# Side-chain requirements of a minibinder against ribosomal protein uL10

An extended, largely nonpolar surface poses a problem of fit: a binder must cover its hydrocarbon side chains while accommodating the charges and backbone groups among them. Here that surface belongs to the large ribosomal subunit protein uL10 of *Saccharophagus degradans*, and a 63-residue minibinder meets it with two helices.

Target sequence: MAIRLEDKKAIVAEVNETAANALSLVVADARGVTVGAMDTLRKQARESGVRLQVVRNTLAKRAIEGTDFECVKDALVGPSIFGFSMEDPGAAARLFKDFAKEQSKFEIKALSVGGKLLEAGQIDALAKLPTLEQALGQLASVMIAPVTKLVRTFNEVPTKVTRVVAAVRDQKQDAA

Starting binder: SKYKETYIMIINHLNEASKLTAKVDKEADKLLKEGKPGEAMGLVIFIIIYNIKFLIKLKKHLQ

The two are predicted to dock like this:
Amino acid sequence: MAIRLEDKKAIVAEVNETAANALSLVVADARGVTVGAMDTLRKQARESGVRLQVVRNTLAKRAIEGTDFECVKDALVGPSIFGFSMEDPGAAARLFKDFAKEQSKFEIKALSVGGKLLEAGQIDALAKLPTLEQALGQLASVMIAPVTKLVRTFNEVPTKVTRVVAAVRDQKQDAA
Amino acid sequence: SKYKETYIMIINHLNEASKLTAKVDKEADKLLKEGKPGEAMGLVIFIIIYNIKFLIKLKKHLQ
């Protein structure tokens, strides 16, 4: 039975909304993966906060238009499963990488973060991205580090003066 | 979304600040060896101001 136009619009709207809010996307080919294995992936995705979307390429291309993930449009060749990371930007990358190790027919095709297209070989870099909480911690560290450097710089000035005074005193005592 | 935009702003600043801090640390250490601590402190203060300007930008974004 053919999909109604309104059902197609609903699918496009759902994927577009997910893509607009997602931090990263991993695209994979799941042809030949068993139903049982796909059920396992869906369970793991729910546990990891990854939104899975299996969508025909024509609908997917429409859905990602105007989003940061438009760059993956040319990589959408053949059937694709989308893994969107919603809060942890590395979650989909870790999930798909681990699943691909167990399922040889599951092939990662493309990655995207921040409007940039990444090759499948760069999946480790995507997996290592900080969460927002980790990024805020790093920001605090970046702000504190130069204050620490300033304190060290200030302390070195008194140390140099002390050495010079000691050296001059020692010379006067020896001359006597 | 605002969450996504905030995340990107922070990541971009972290990347740029890391590069700038590495350059400043190297030059400040050189200036200290040359006996120019005031100039070394000036470079470090520049980084502090750079980071404060980002916080102001981030605050405006969150409003």
């Amino acid at each position: 039975m053919a999909i109604r136009l309104e059902d197609k619009k609903a699918i496009v709207a759902e994927v577009n909304e997910t893509a607009a809010n997602a931090l990263s996307l991993v695209v994979a080919d799941a042809r030949g993966v068993t139903v049982g294995a796909m059920d396992t992936l869906r369970k793991q995705a729910r546990e990891s906060g990854v939104r899975l979307q299996v969508v025909r390429n024509t609908l997917a291309k429409r859905a990602i238009e105007g989003t940061d993930f438009e760059c993956v449009k040319d990589a959408l060749v053949g059937p694709s499963i989308f893994g969107f990371s919603m809060e942890d930007p590395g979650a989909a990358a870790r999930l798909f990488k681990d699943f691909a190790k167990e399922q040889s027919k599951f092939e990662i095709k493309a990655l995207s973060v921040g409007g940039k297209l990444l090759e499948a070989g760069q999946i480790d870099a995507l997996a290592k991205l900080p969460t927002l909480e980790q990024a805020l911690g790093q920001l605090a560290s970046v702000m504190i580090a130069p204050v620490t450097k300033l304190v060290r710089t200030f302390n070195e000035v008194p140390t140099k003066v002390t050495r010079v005074v000691a050296a001059v005193r020692d010379q006067k005592q020896d001359a006597a | 979304s605002k969450y996504k935009e905030t995340y990107i702003m922070i990541i971009n600043h972290l990347n740029e600040a890391s590069k700038l801090t590495a350059k400043v640390d190297k030059e400040a250490d050189k200036l200290l060896k040359e006996g120019k601590p005031g100039e070394a402190m000036g470079l470090v203060i520049f980084i502090i101001i750079y980071n404060i300007k980002f916080l102001i930008k981030l605050k405006k974004h969150l409003q």

All structures and changes in binding described here are computed, not measured. Each step modifies the baseline, the best design so far, and substitutions always refer to the binder.

## The target helix around L150 and T153

Step 1 combines L to K at position 32 with V to Y at position 44, and contact with the target should strengthen. K32 keeps the leucine's contact with target T153 and adds a hydrogen bond to it. Y44, like the valine, lies against target K149 and L150, where its ring may bury more surface. The salt bridge to target K149 also passes from binder D29 to D25. Both substitutions enter the baseline, their separate contributions unresolved.

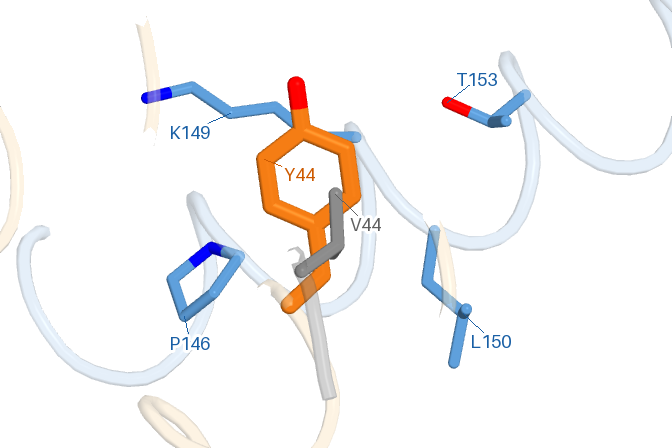
V to Y at position 44, with the old side chain gray, the new one orange, and target P146, K149, L150 and T153 blue. Dashes in these pictures mark polar contacts in a single prediction; only those that persist from model to model count as bonds in the text.

With M to F at position 41, in step 2, predicted recognition of the target is essentially unchanged. The ring retains methionine's contacts with target L150, T153 and F154 and also reaches V157, apparently without benefit. M41 stays.

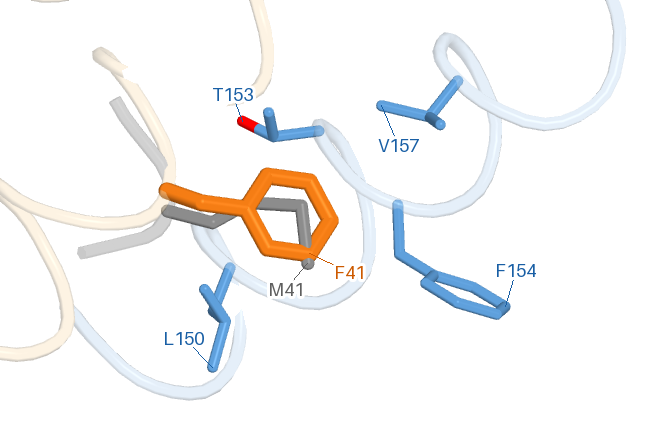
M to F at position 41, beside target L150, T153, F154 and V157.

In step 3, M to W at position 41 with N to M at position 51 decreases predicted affinity. W41 adds a hydrogen bond to the backbone of target L150 and reaches V164, while M51 touches target V142 and M143 but loses asparagine's bond to the V142 backbone. Either the indole's bulk or the change at position 51 could be responsible, and neither is kept.

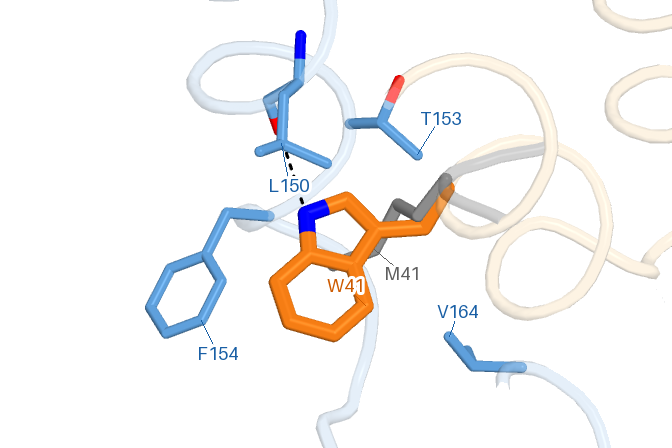
M to W at position 41 near target L150, T153, F154 and V164, with the old binder laid onto the new pose.

When step 4 applies K to N at position 32, binding should persist much as before. The shorter asparagine loses the hydrogen bond to target T153 and only grazes T153, E156 and K160. That bond therefore seems dispensable, although K32 remains in the baseline.

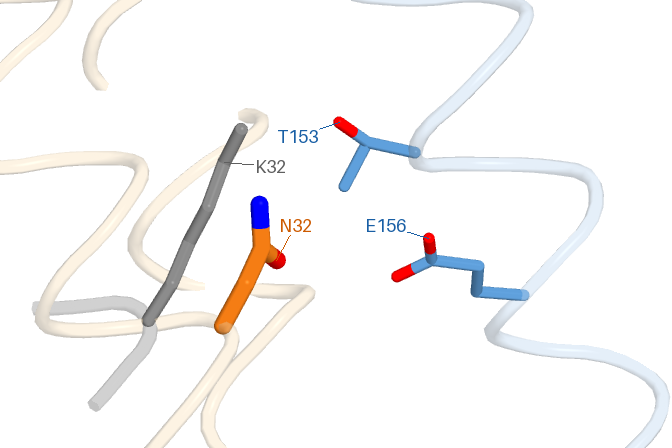
K to N at position 32, beside target T153 and E156.

## The two ends of the interface, at target P130 and F154

The step 5 variant carries Y to F at position 7 and L to W at position 14, and its modelled recognition is far poorer. F7 stays against target L23, P89 and L132 but lacks the hydroxyl that bonds to the P130 backbone. W14 keeps target Q138 and V142 but loses A135 and L139, suggesting that it cannot settle where leucine does. The pair is discarded.

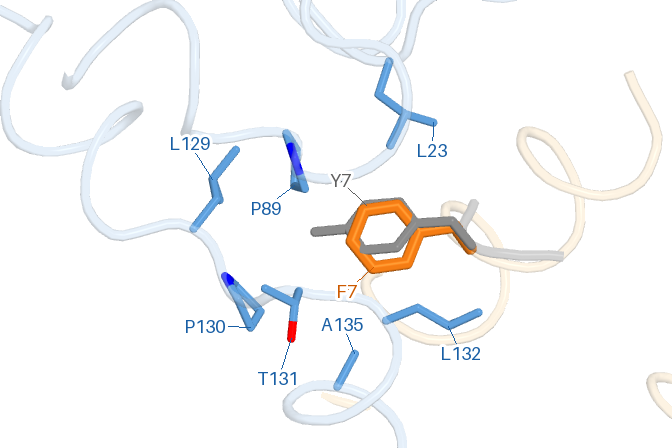
Y to F at position 7, among target L23, P89, P130, T131, L132 and A135.

In step 6, M to E at position 41 does not appreciably alter predicted affinity. Glutamate still meets target L150, T153 and F154 and forms a hydrogen bond to the F154 backbone, while binder K32 loses its bond to target T153. Tolerance of a charge suggests a partly exposed position. The baseline keeps methionine.

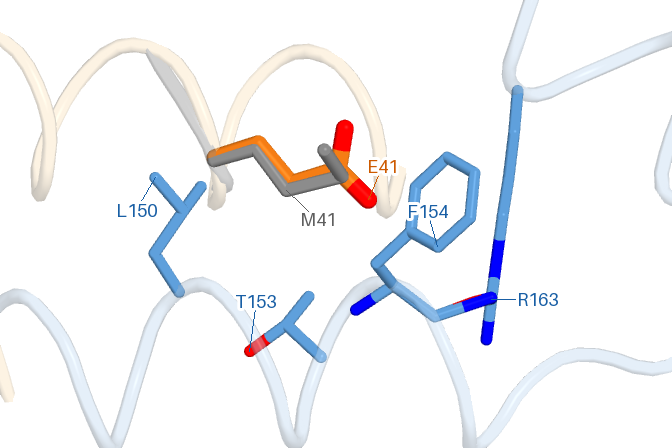
M to E at position 41 near target L150, T153, F154 and R163, with the old binder superposed on the new pose.

When step 7 introduces I to M at position 11, contact should strengthen slightly. Isoleucine only brushes target P130 and A135, whereas methionine rests against P130, plausibly because its longer, flexible chain reaches the proline ring. Binder Y7 also gains contact with that proline. M11 is carried forward.

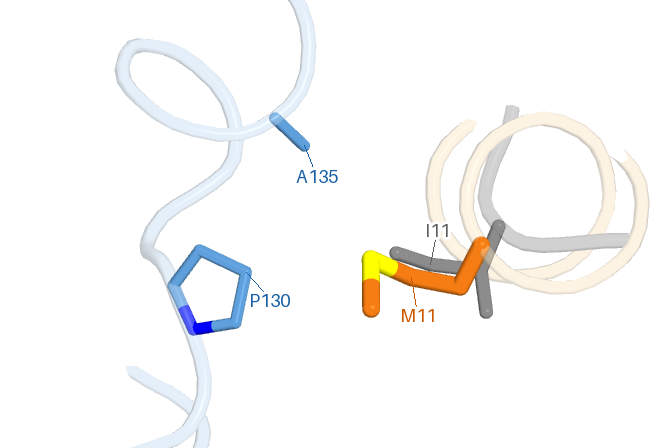
I to M at position 11, beside target P130 and A135.

Step 8 pairs I to F at position 8 with L to I at position 14, and predicted recognition is better. I8 has no persistent partner, but F8 covers target L23, V113 and G114, a nonpolar patch suited to a flat ring. I14 keeps target A135, Q138 and L139 while giving up V142, and binder N51 loses its bond to the backbone of that valine. The newly covered patch is a plausible source of the gain, but the substitutions are not tested apart. Both join the baseline.

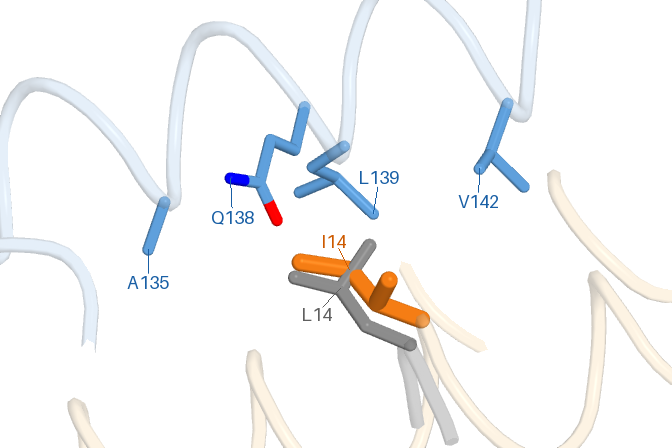
L to I at position 14, among target A135, Q138, L139 and V142.

Made alone in step 9, Y to F at position 7 leaves computed affinity about the same. The ring keeps target L23, P89 and L132 but loses P130, hydrogen bond included. This points to W14 as the likelier liability in step 5, although the baseline has since changed. Y7 is retained.

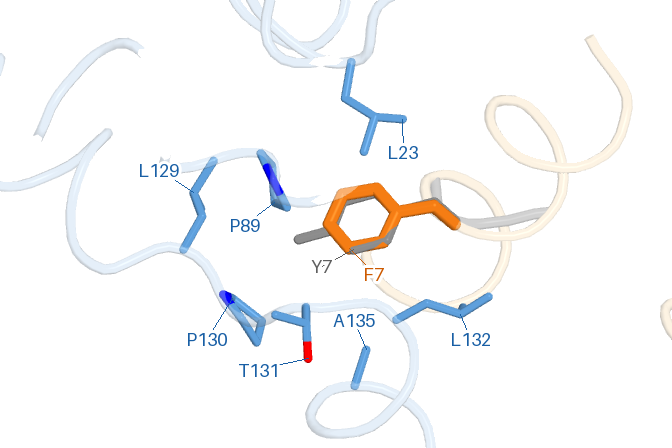
Y to F at position 7, with target L23, P89, P130 and L132 among its surroundings.

## The central helical face and the target strands

When step 10 applies S to F at position 18 and I to V at position 48, binding should be little changed. Serine only skims target V142, and phenylalanine finds no lasting partner. The smaller V48 loses target L150 but retains P146 and V147. Neither is adopted.

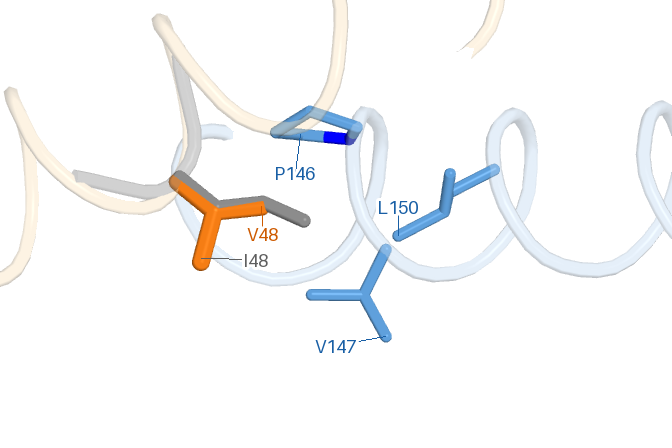
I to V at position 48, facing target P146, V147 and L150.

With N to H at position 51, in step 11, recognition is expected to stay about level. Histidine keeps target M143 and adds contact with V142, including a hydrogen bond to its backbone. Losses elsewhere, such as that between binder I14 and target A135, may offset this. N51 stays.

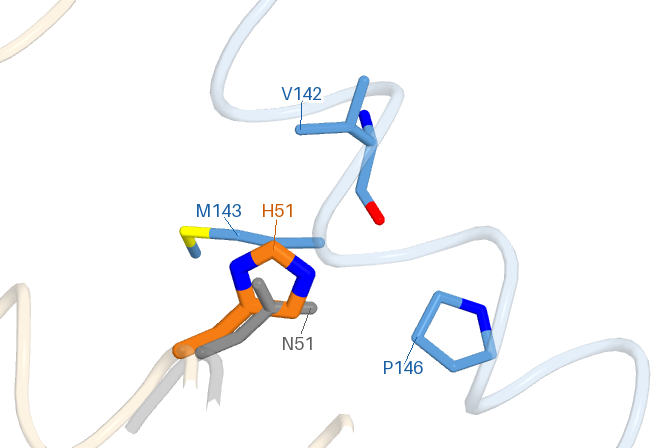
N to H at position 51, beside target V142, M143 and P146.

In step 12, F to Y at position 8 with N to T at position 51 lowers predicted affinity. Y8 covers the same patch and adds hydrogen bonds to the backbones of target L23 and G114, while T51 still meets target M143. The hydroxyl may cost more to desolvate than its bonds repay, though threonine could equally be at fault. Binder I10 and Y44 also lose target L139 and P146, respectively. The baseline stands.

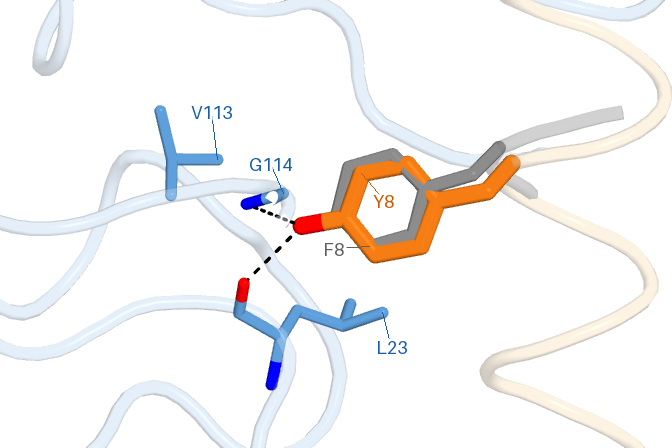
F to Y at position 8, against target L23, V113 and G114.

When step 13 combines K to F at position 4 with I to D at position 14, contact should weaken greatly. F4 moves to target V113 and G114, forfeiting lysine's salt bridge with target D68 and its hydrogen bonds to the A19 and A22 backbones. D14 bonds to the backbone of target L139, but loses A135 and brings a carboxylate to a largely nonpolar surface. Either change could be costly, and both are dropped.

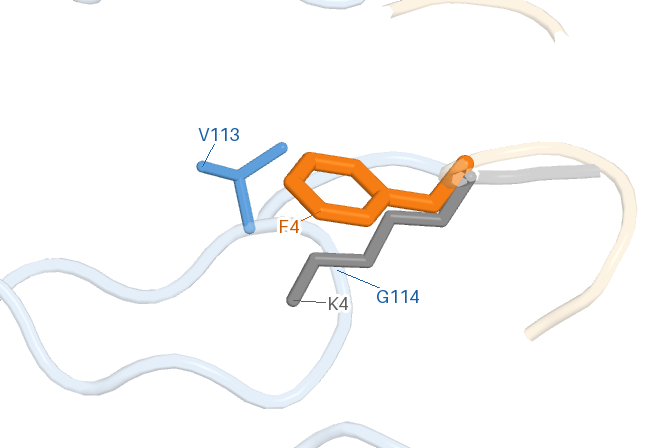
K to F at position 4 near target V113 and G114, with the old binder laid onto the new pose.

In the step 14 variant, M to L at position 11, modelled recognition is comparable to the baseline's. Leucine meets target P130 as methionine does, suggesting that either reaches the proline better than the β-branched isoleucine. M11 remains.

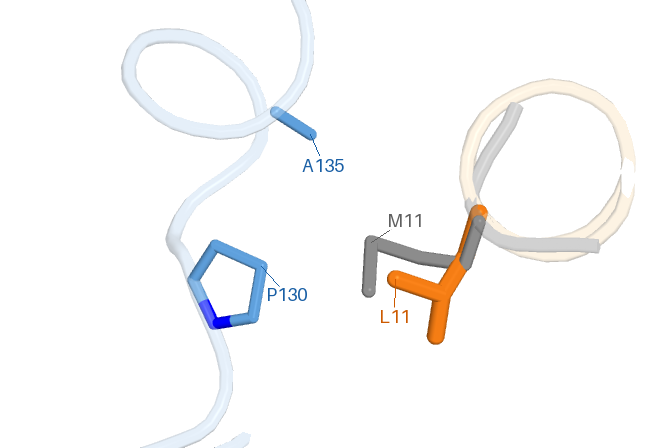
M to L at position 11, beside target P130 and A135.

In step 15, I to W at position 14 with Y to M at position 44 decreases expected affinity. Tryptophan again contacts target Q138 and V142 while losing A135 and L139. M44 keeps target K149 and L150 but not P146, which tyrosine touches in this baseline. The recurring pattern suggests a poor fit for W14, without excluding a cost from M44. Neither is retained.

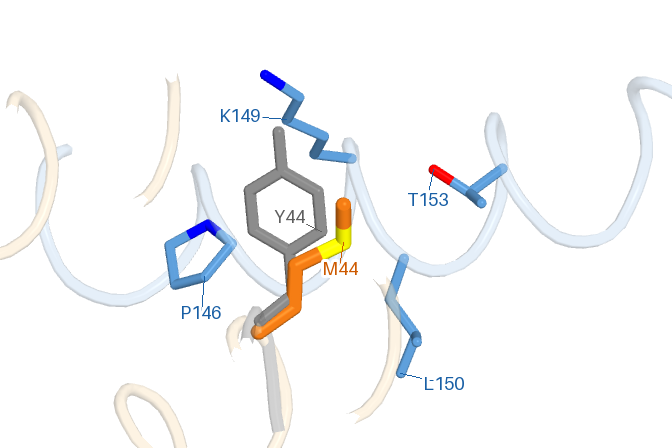
Y to M at position 44, among target P146, K149, L150 and T153.

When step 16 applies P to T at position 37 and I to S at position 48, binding should remain about the same. T37 loosens proline's contact with target V157, and S48 loses target L150 and only grazes P146 and V147. The contacts do not explain why this costs so little. The baseline is unchanged.

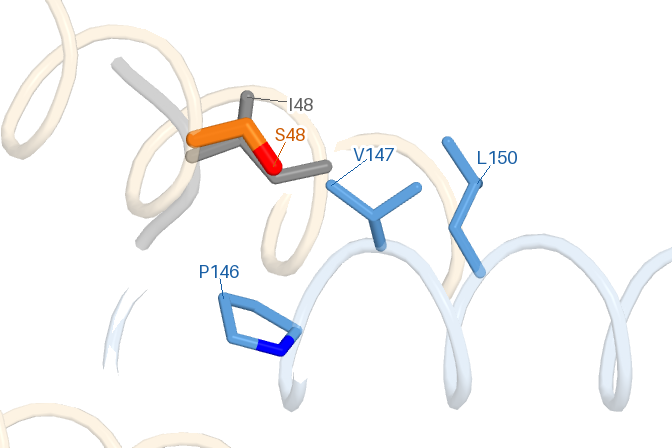
I to S at position 48, facing target P146, V147 and L150.

## The interface as a whole

The best design of the series is that of step 8, carrying F8, M11, I14, K32 and Y44. It is predicted to bind far better than the start, and its interface is modelled with confidence.

Best binder: SKYKETYFMIMNHINEASKLTAKVDKEADKLKKEGKPGEAMGLYIFIIIYNIKFLIKLKKHLQ

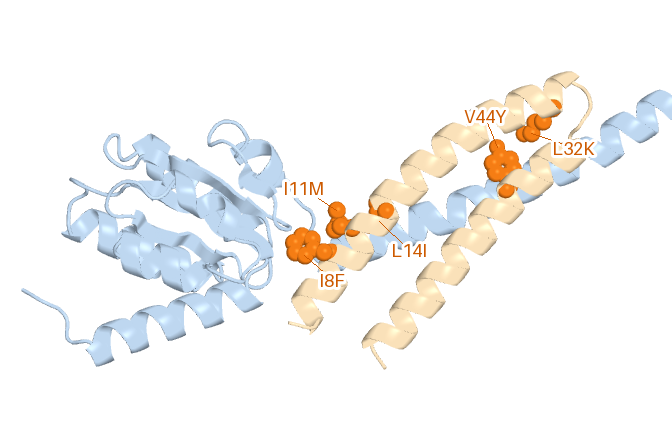
The whole complex, with the target pale blue, the binder pale orange, and side chains that differ from the start as orange spheres.

The predictions favor a first binder helix with phenylalanine at position 8 against target L23, V113 and G114, methionine or leucine at 11 against target P130, and isoleucine or leucine at 14 against target A135 and L139. Position 7 accepts tyrosine or phenylalanine, and lysine at 4 complements target D68 and nearby backbone groups. On the second helix they favor tyrosine at 44, over target P146, K149 and L150. The preferences at 4, 8, 14 and 44 are inferred from paired substitutions.

Binder positions 32, 37, 41 and 48 tolerate some polar replacements, and extra hydrogen bonds do not reliably improve predicted binding. The clearest things to avoid, again on paired evidence, are tryptophan or aspartate at 14 and loss of the lysine at 4. Tyrosine at 8, tryptophan at 41, methionine at 44, and methionine or threonine at 51 also warrant caution.